Engineer: The target is the Myb-like DNA-binding domain-containing protein from Spironucleus salmonicida.

Target sequence: MTRYWNPAEVETLRGAVLAETSPGGVNWEGVAGAVGSKTAKQCSVRFHNIEKFGDRPNARMQWSPLQDHLLLHIAMANGNAWAAVAGQLGVGVSVAKNRYYVLQRMARRDQPVLVLE

Starting antibody Fv, numbered sequentially along each chain: VH: EVQLQESGPSLVKPSQTLSLTCSVTGDSITFTLWSWIRKFPGNKLEYMGYIFFTGSTYYHPSLKSRISITRDTSKNQYYLQLNSVTTEDTATYYCASGVATVWGAGTTVTVSS VL: DIVLTQSPATLSVTPGDSVSLSCRASQSINSNLHWYQQKSHESPRLLIKYASTLESGIPSRFSGSGSGTDFTLSINSVETEDFGMYFCQQLQEDPVTFGGGTKLEIK

Structure prediction before any mutation:
């Protein structure tokens, strides 16, 4: 299935996510049913890309070393509960998660594999 | 059980350079962030700056022209250099892990003729 | 720079009293605030991180609350070892700043 989304499909996606969200999460099968032209996974991926970058990809946060440290410190203390981490930092969930793994890769490259937790 | 210990001179003359060493045990300074903080007479704390594991540094704007924070990862030490000191730099100097999770013992530095 | 204003400057209490120490930020810092204790002739010790999380090894009589601009450190039933200086610190943005401190002293 193609990844192309026309404006009508995106609008339907936004409305369906609002309708299918509960405290337990989003019912992606229900969202896909409403969109009709995409799978549950395609809907989830598309919506998380919108959440991660908004409608403007250059809205991506510039990270200072202080913010990077806070991200690492909060994430390690909260067992990678990304909603809580993101809330504490005031950023999107995907933004926090993606930055964390970038920093972990940077740390592994600068530290031998013998460094474990 | 990270432990930090400051070392260096206790007396420095005005216009000279203050140089301090922080020796770290129980953790590696290659992750994540390592700080210098000072406490003035009268209990005022000033966060002087830090070195991040990538090598990036941040310095308090009031010190930016005079301060340098560097490290030697093979010795697990990081350093404070403060140039052109005056009597107003008299303080107890601390190194600290992170933004100040664990503090060193502190070293009192007097700037006096 | 974010200014942290601690009040009162001095708090005189009897062991067994319960007390609250205030820290007010000049702009929102969300929950990015730490509390430290410094006793005479000792280094500062982290008590509370991120406004409300008790640091490991710190007695449960200490607690923190608040978000945004108004923060409180509470000590339930002060013990003799609790007397000393208390500082708040914001980590929201560089430069990281400290409050002026509150001295907790025996009445």
């Amino acid at each position: 299935m193609t990844r192309y989304w026309n404006p009508a499909e995106v609008e339907t996606l936004r409305g369906a996510v609002l309708a299918e969200t509960s405290p337990g999460g989003v019912n992606w099968e229900g969202v896909a049913g409403a969109v009709g032209s995409k799978t549950a996974k395609q809907c989830s991926v598309r919506f998380h890309n919108i959440e991660k970058f908004g409608d403007r990809p250059n809205a991506r946060m510039q990270w200072s070393p202080l913010q990077d440290h806070l991200l690492l410190h909060i994430a390690m203390a909260n067992g990678n509960a990304w909603a809580a981490v993101a809330g504490q930092l005031g950023v999107g969930v995907s933004v926090a998660k993606n930055r964390y793994y970038v920093l972990q890769r940077m740390a592994r490259r600068d530290q031998p594999v013998l460094v474990l937790e | 059980e990270v432990q930090l210990q400051e070392s260096g001179p206790s007396l420095v003359k005005p216009s000279q350079t203050l140089s301090l060493t922080c020796s770290v045990t129980g953790d590696s300074i290659t992750f994540t962030l390592w700080s210098w903080i000072r406490k003035f007479p009268g209990n005022k704390l000033e966060y002087m700056g830090y070195i991040f594991f990538t090598g990036s540094t941040y310095y308090h704007p009031s010190l930016k022209s005079r301060i340098s924070i560097t490290r030697d990862t093979s010795k697990n030490q990081y350093y404070l250099q403060l140039n052109s000191v005056t009597t107003e730099d008299t303080a107890t100097y601390y190194c600290a892990s992170g933004v100040a999770t664990v503090w060193g013992a502190g070293t009192t530095v007097t700037v006096s003729s | 720079d974010i200014v942290l204003t601690q009040s009162p400057a001095t708090l005189s209490v009897t062991p067994g009293d319960s007390v609250s120490l205030s820290c007010r930020a000049s702009q929102s810092i969300n929950s990015n605030l730490h509390w430290y204790q410094q006793k005479s002739h000792e280094s500062p010790r982290l008590l509370i991180k991120y406004a409300s999380t008790l640091e490991s090894g710190i007695p449960s009589r200490f607690s923190g609350s608040g978000s945004g601009t108004d923060f409180t450190l509470s000590i339930n039933s002060v013990e003799t070892e609790d007397f000393g200086m208390y500082f708040c610190q914001q980590l929201q943005e560089d430069p990281v700043t400290f409050g002026g401190g509150t001295k907790l002293e025996i009445k």

Analyst: All structures and binding effects here are computed, and would need experiments to confirm them.

Engineer: What does heavy-chain p.Leu33Tyr do in CDR-H1?

Analyst: It is predicted to destabilize the complex severely. Leucine rests against the target's His69, while the tyrosine variant has no reliable placement. The larger ring may not fit.

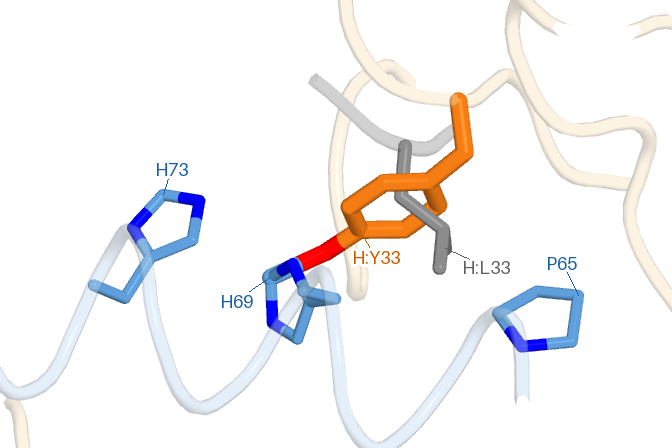
Heavy-chain p.Leu33Tyr near Pro65, His69 and His73, with the old side chain gray, the new one orange and target residues blue. Here and below, any dashes link polar atoms that lie close in one sampled model; the discussion ignores those that don't recur across predictions.

Engineer: And heavy-chain p.Tyr50Asp, in CDR-H2?

Analyst: Strong destabilization is predicted here too. Tyrosine covers the target's Pro65 and hydrogen-bonds to its Leu66 backbone. With aspartate, the binding arrangement is uncertain. A short, charged group probably suits this nonpolar patch poorly.

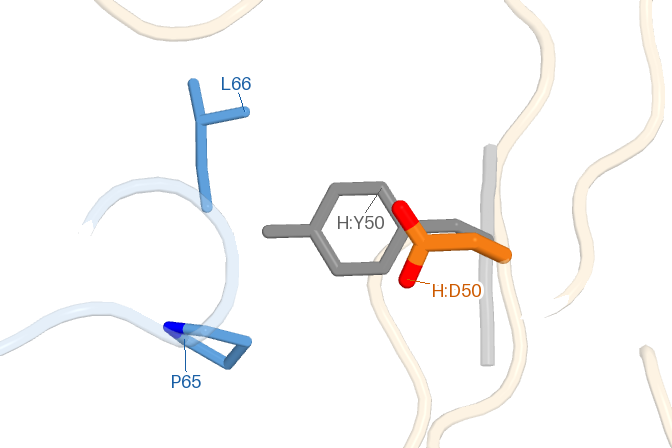
Heavy-chain p.Tyr50Asp, laid onto the earlier pose, near target Pro65 and Leu66.

Engineer: What about light-chain p.Ser31Gly, in CDR-L1?

Analyst: Predicted stability is essentially unchanged. Serine grazes the target's Gln88, and glycine hydrogen-bonds to it through the backbone, without evident benefit. The starting design remains the running best.

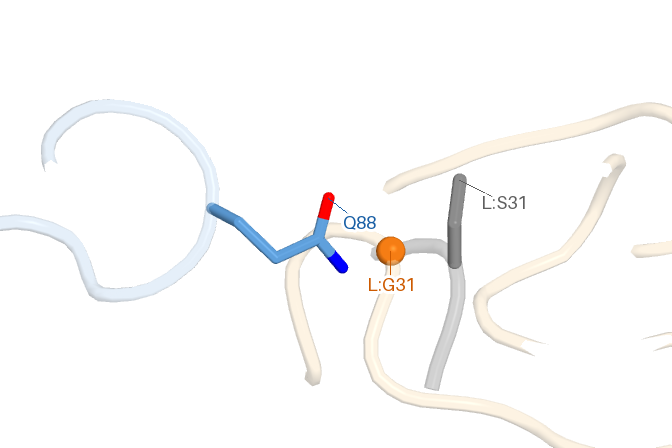
Light-chain p.Ser31Gly beside target Gln88.

Engineer: How does heavy-chain p.Thr101Ile fare in CDR-H3?

Analyst: It comes out neutral in the predictions. Isoleucine leans on the target's His73, which threonine only brushes, and heavy-chain Val99 gains contact with target Leu66. Extra nonpolar contact seems insufficient here.

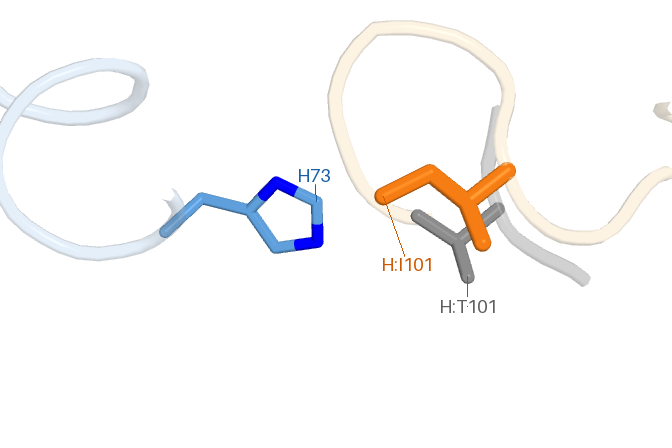
Heavy-chain p.Thr101Ile beside target His73.

Engineer: And heavy-chain p.Thr101Asp?

Analyst: This is predicted to stabilize the complex and becomes the running best. Aspartate both lies against the target's His73 and hydrogen-bonds to it. Since isoleucine offers contact alone, pairing a carboxylate with the histidine is the likely advantage.

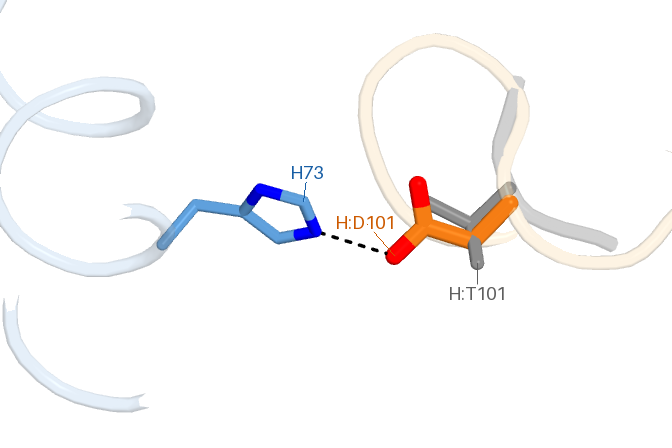
Heavy-chain p.Thr101Asp beside target His73.

Engineer: What follows from light-chain p.Ser31Thr/p.Asn32Leu?

Analyst: The pair is predicted to stabilize the complex further, so both carry forward. Thr31 hydrogen-bonds to the target's Gln88, where serine has no lasting contact in the running best. Asn32 only skims Gln88, while leucine also lightly reaches target Leu70 and Ile74. Light-chain Asn30 now nestles against Gln88 and hydrogen-bonds to the target backbone at Gly87 and Gln88. Neither change can take sole credit.

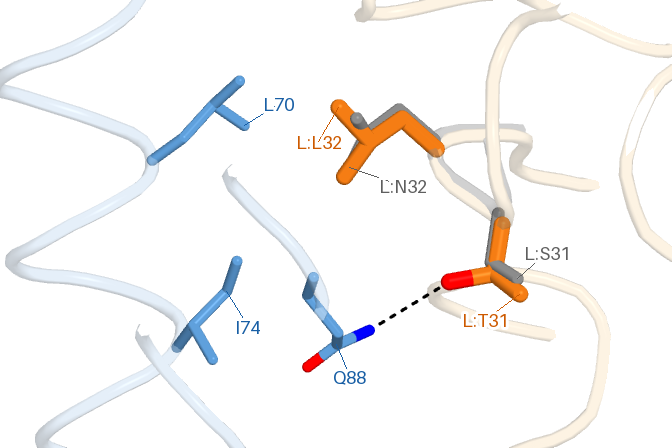
Light-chain p.Ser31Thr/p.Asn32Leu near target Leu70, Ile74 and Gln88.

Engineer: Suppose light-chain p.Leu32Ser follows?

Analyst: The prediction is a less stable complex. Serine loses leucine's light contacts, heavy-chain Val99 leaves target His69, and light-chain Asn30 stops resting against target Gln88. Leucine's nonpolar bulk may help seat the loop, so it stays.

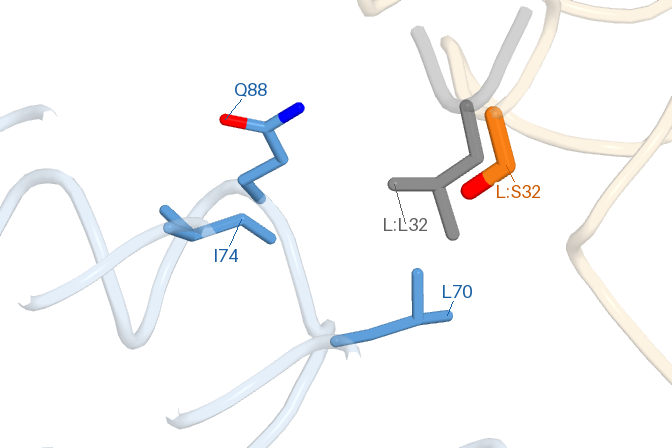
Light-chain p.Leu32Ser near target Leu70, Ile74 and Gln88.

Engineer: Does heavy-chain p.Ser56Asn matter, in CDR-H2?

Analyst: It leaves predicted stability about the same. Both side chains just graze the target's Pro65, suggesting a peripheral position.

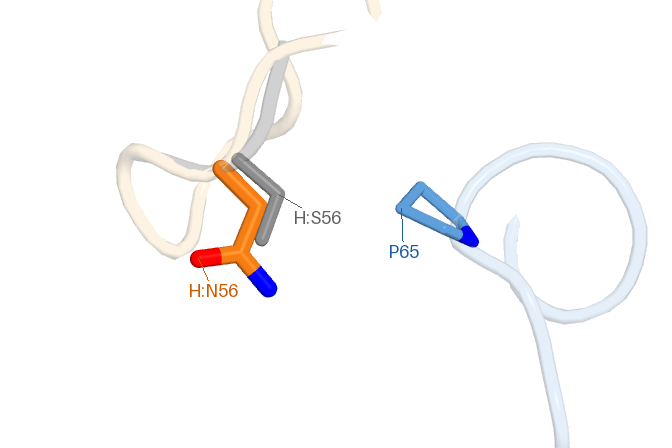
Heavy-chain p.Ser56Asn near target Pro65.

Engineer: What about heavy-chain p.Tyr50Phe?

Analyst: No appreciable effect is predicted. The ring still covers the target's Pro65, though the hydrogen bond to its Leu66 backbone goes, as does heavy-chain Phe53's contact with target Leu103. The hydroxyl appears dispensable, but Tyr50 stays.

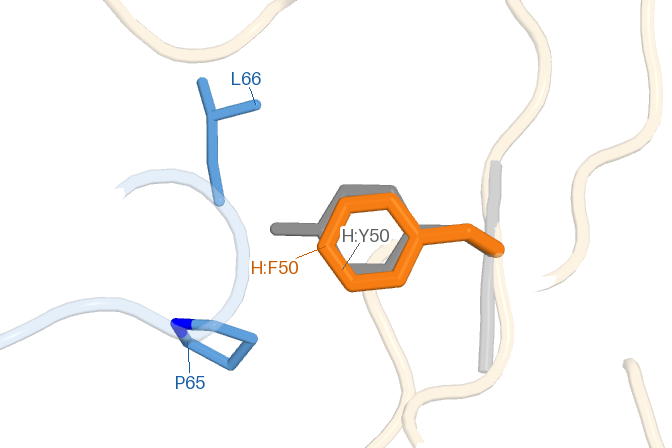
Heavy-chain p.Tyr50Phe near target Pro65 and Leu66.

Engineer: And heavy-chain p.Phe52Tyr, in the same loop?

Analyst: That is predicted to destabilize the complex. Phenylalanine spans the target's Pro65, Asp68 and His69; tyrosine adds a hydrogen bond to Asp68 but loses His69. Heavy-chain Leu33 gains contact with Pro65, yet heavy-chain Thr32 loses its hydrogen bond to His69, and Phe53 beside the change leaves target Leu103 and Ala107. Accommodating the hydroxyl seems to disturb its neighbors.

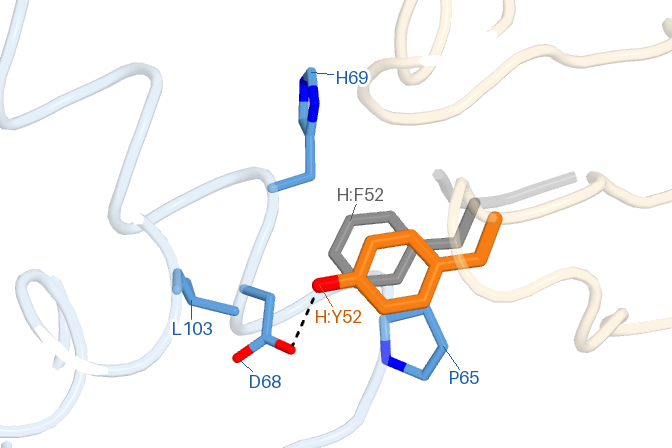
Heavy-chain p.Phe52Tyr among target Pro65, Asp68, His69 and Leu103.

Engineer: How about heavy-chain p.Phe52Arg?

Analyst: A large destabilization is predicted. Arginine keeps the target's Pro65 and forms a salt bridge with Asp68, but also loses His69, and the binder shifts. Heavy-chain Phe53 leaves target Leu103, while light-chain Asn30 loses its packing and Thr31 its hydrogen bond at target Gln88. The charge pair apparently cannot repay that disruption.

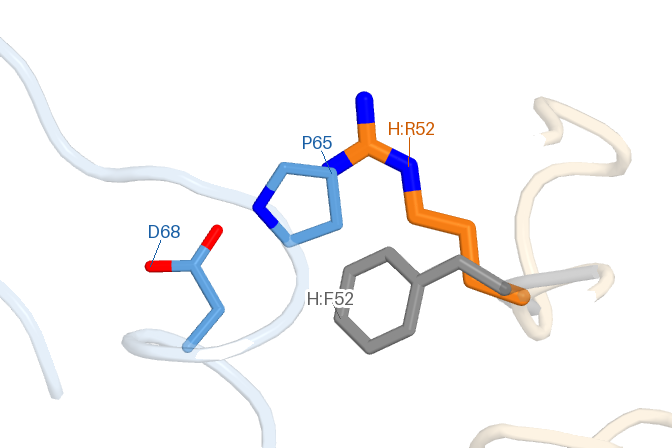
Heavy-chain p.Phe52Arg near target Pro65 and Asp68, with the old binder laid onto the new pose.

Engineer: What does heavy-chain p.Tyr50His do?

Analyst: The complex is predicted to be about as stable as the running best. Histidine only skirts the target's Pro65 and Leu66, without tyrosine's hydrogen bond. However, heavy-chain Leu33, Phe52 and Val99 pick up target Pro65, Leu103 and Leu66, respectively, perhaps compensating. Aromatic rings seem tolerated here, unlike aspartate.

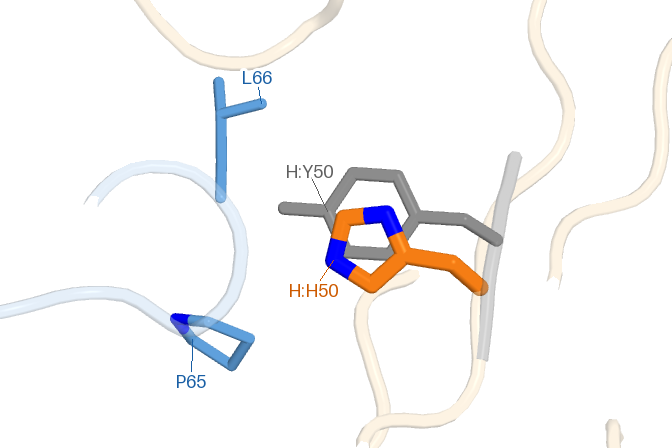
Heavy-chain p.Tyr50His near target Pro65 and Leu66.

Engineer: And heavy-chain p.Phe31Arg/p.Phe52Met, across CDR-H1 and CDR-H2?

Analyst: Together they are predicted to destabilize the complex. Phe31 lies against the target's Leu72 and Ala107, whereas arginine finds no stable partner. Methionine retains Phe52's partners. Heavy-chain Thr54 gains target Met106, but heavy-chain Thr32 loses Leu72 and light-chain Asn30 loosens from target Gln88. Losing Phe31's nonpolar contacts is a plausible cause, though neither change is isolated.

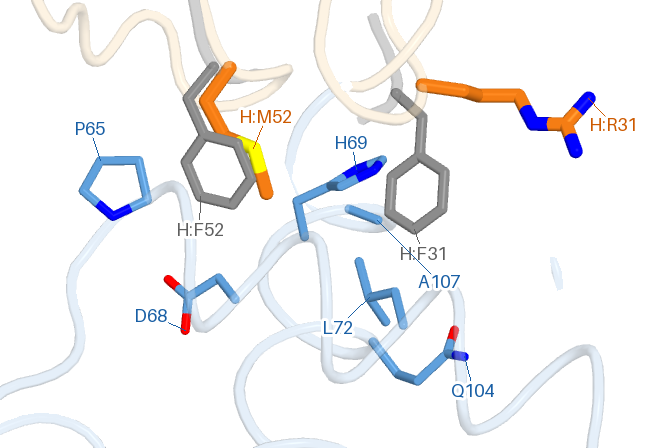
Heavy-chain p.Phe31Arg/p.Phe52Met near target Pro65, Asp68, His69, Leu72 and Ala107.

Engineer: What about heavy-chain p.Phe31Val/p.Phe52Thr?

Analyst: Predicted stability falls again. Valine holds neither of Phe31's partners, and threonine keeps only the target's Pro65. Heavy-chain Thr30 gains target Met76, but heavy-chain Phe53 and light-chain Asn30 lose packing against target Leu103 and Gln88. These smaller side chains probably lack reach, and both phenylalanines stay.

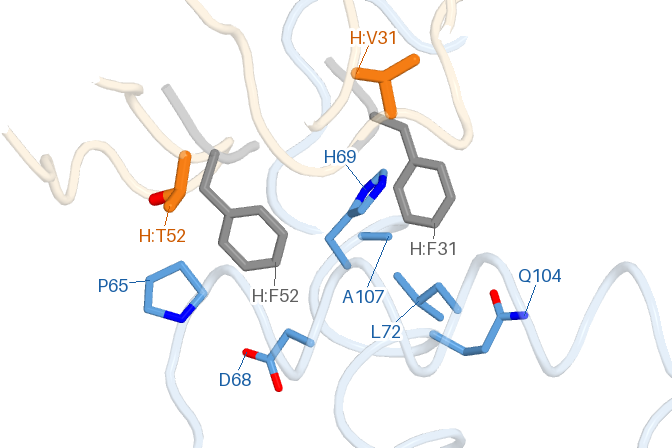
Heavy-chain p.Phe31Val/p.Phe52Thr near target Pro65, Asp68, His69, Leu72 and Ala107.

Engineer: How does heavy-chain p.Thr32Trp fare in CDR-H1?

Analyst: It is predicted to stabilize the complex, giving a new running best. Threonine hydrogen-bonds to the target's His69 and touches Leu72; tryptophan spreads over His69, Leu72, His73 and Met76. Heavy-chain Leu33's backbone now hydrogen-bonds to His69. Covering this helical face seems to outweigh lost packing by heavy-chain Val99 at His69, heavy-chain Asp101 at His73 and light-chain Asn30 at target Gln88.

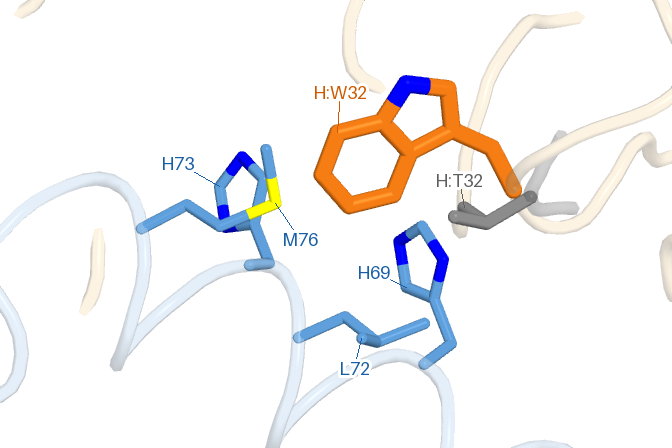
Heavy-chain p.Thr32Trp beside target His69, Leu72, His73 and Met76.

Engineer: And heavy-chain p.Val99Leu in CDR-H3, with light-chain p.Tyr50Val in CDR-L2?

Analyst: The combination is predicted to destabilize the complex. Leucine firms up Val99's faint contacts with the target's Leu66, His69 and Leu70, and heavy-chain Phe52 gains target Leu72. But light-chain Tyr50 covers target Leu70, His73 and Ile74 and hydrogen-bonds to His73, while its replacement rests only against Gln88. Heavy-chain Leu33's backbone hydrogen bond also disappears. Losing the tyrosine may dominate, but the effects cannot be separated.

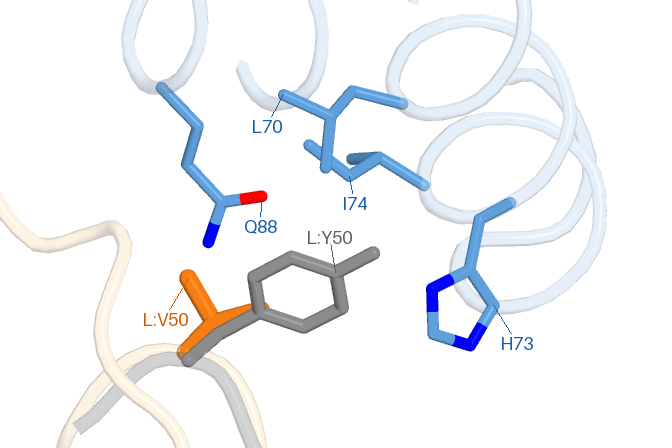
Light-chain p.Tyr50Val near target Leu70, His73, Ile74 and Gln88.

Engineer: Which design is best overall?

Analyst: The one with heavy-chain p.Thr32Trp/p.Thr101Asp and light-chain p.Ser31Thr/p.Asn32Leu. It is predicted to form a far more stable complex than the starting design, with a confidently modelled interface.

Final sequences: VH: EVQLQESGPSLVKPSQTLSLTCSVTGDSITFWLWSWIRKFPGNKLEYMGYIFFTGSTYYHPSLKSRISITRDTSKNQYYLQLNSVTTEDTATYYCASGVADVWGAGTTVTVSS VL: DIVLTQSPATLSVTPGDSVSLSCRASQSINTLLHWYQQKSHESPRLLIKYASTLESGIPSRFSGSGSGTDFTLSINSVETEDFGMYFCQQLQEDPVTFGGGTKLEIK

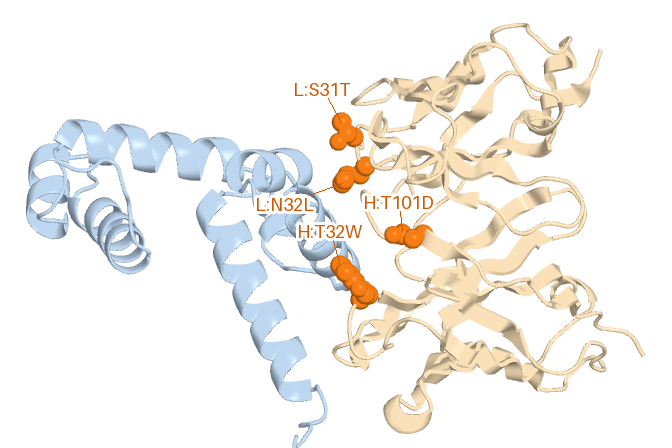
The final complex, with the target pale blue, the binder pale orange and changed side chains as orange spheres.

Engineer: What does this target want from a binder?

Analyst: The predictions favor broad, largely aromatic coverage of the target from Pro65 to Met76, extending to Met106 and Ala107. Heavy-chain Phe31, Trp32, Phe52 and Phe53 supply much of it, with compact Leu33 against target His69 and an aromatic ring at heavy-chain 50 by target Pro65. Target His73 suits hydrogen-bonding partners, here heavy-chain Asp101 and light-chain Tyr50. Light-chain Leu91, Asp94 and Val96 cover target Leu70 and Leu66. Light-chain Thr31 with Leu32 is also favored, although neither is a main contact in the final model.

The predictions disfavor tyrosine at heavy-chain 33, aspartate at heavy-chain 50, serine at light-chain 32, and trading heavy-chain Phe52's fit for polar bonds to target Asp68. Variants replacing heavy-chain Phe31 or light-chain Tyr50 also fare worse, though always alongside another change.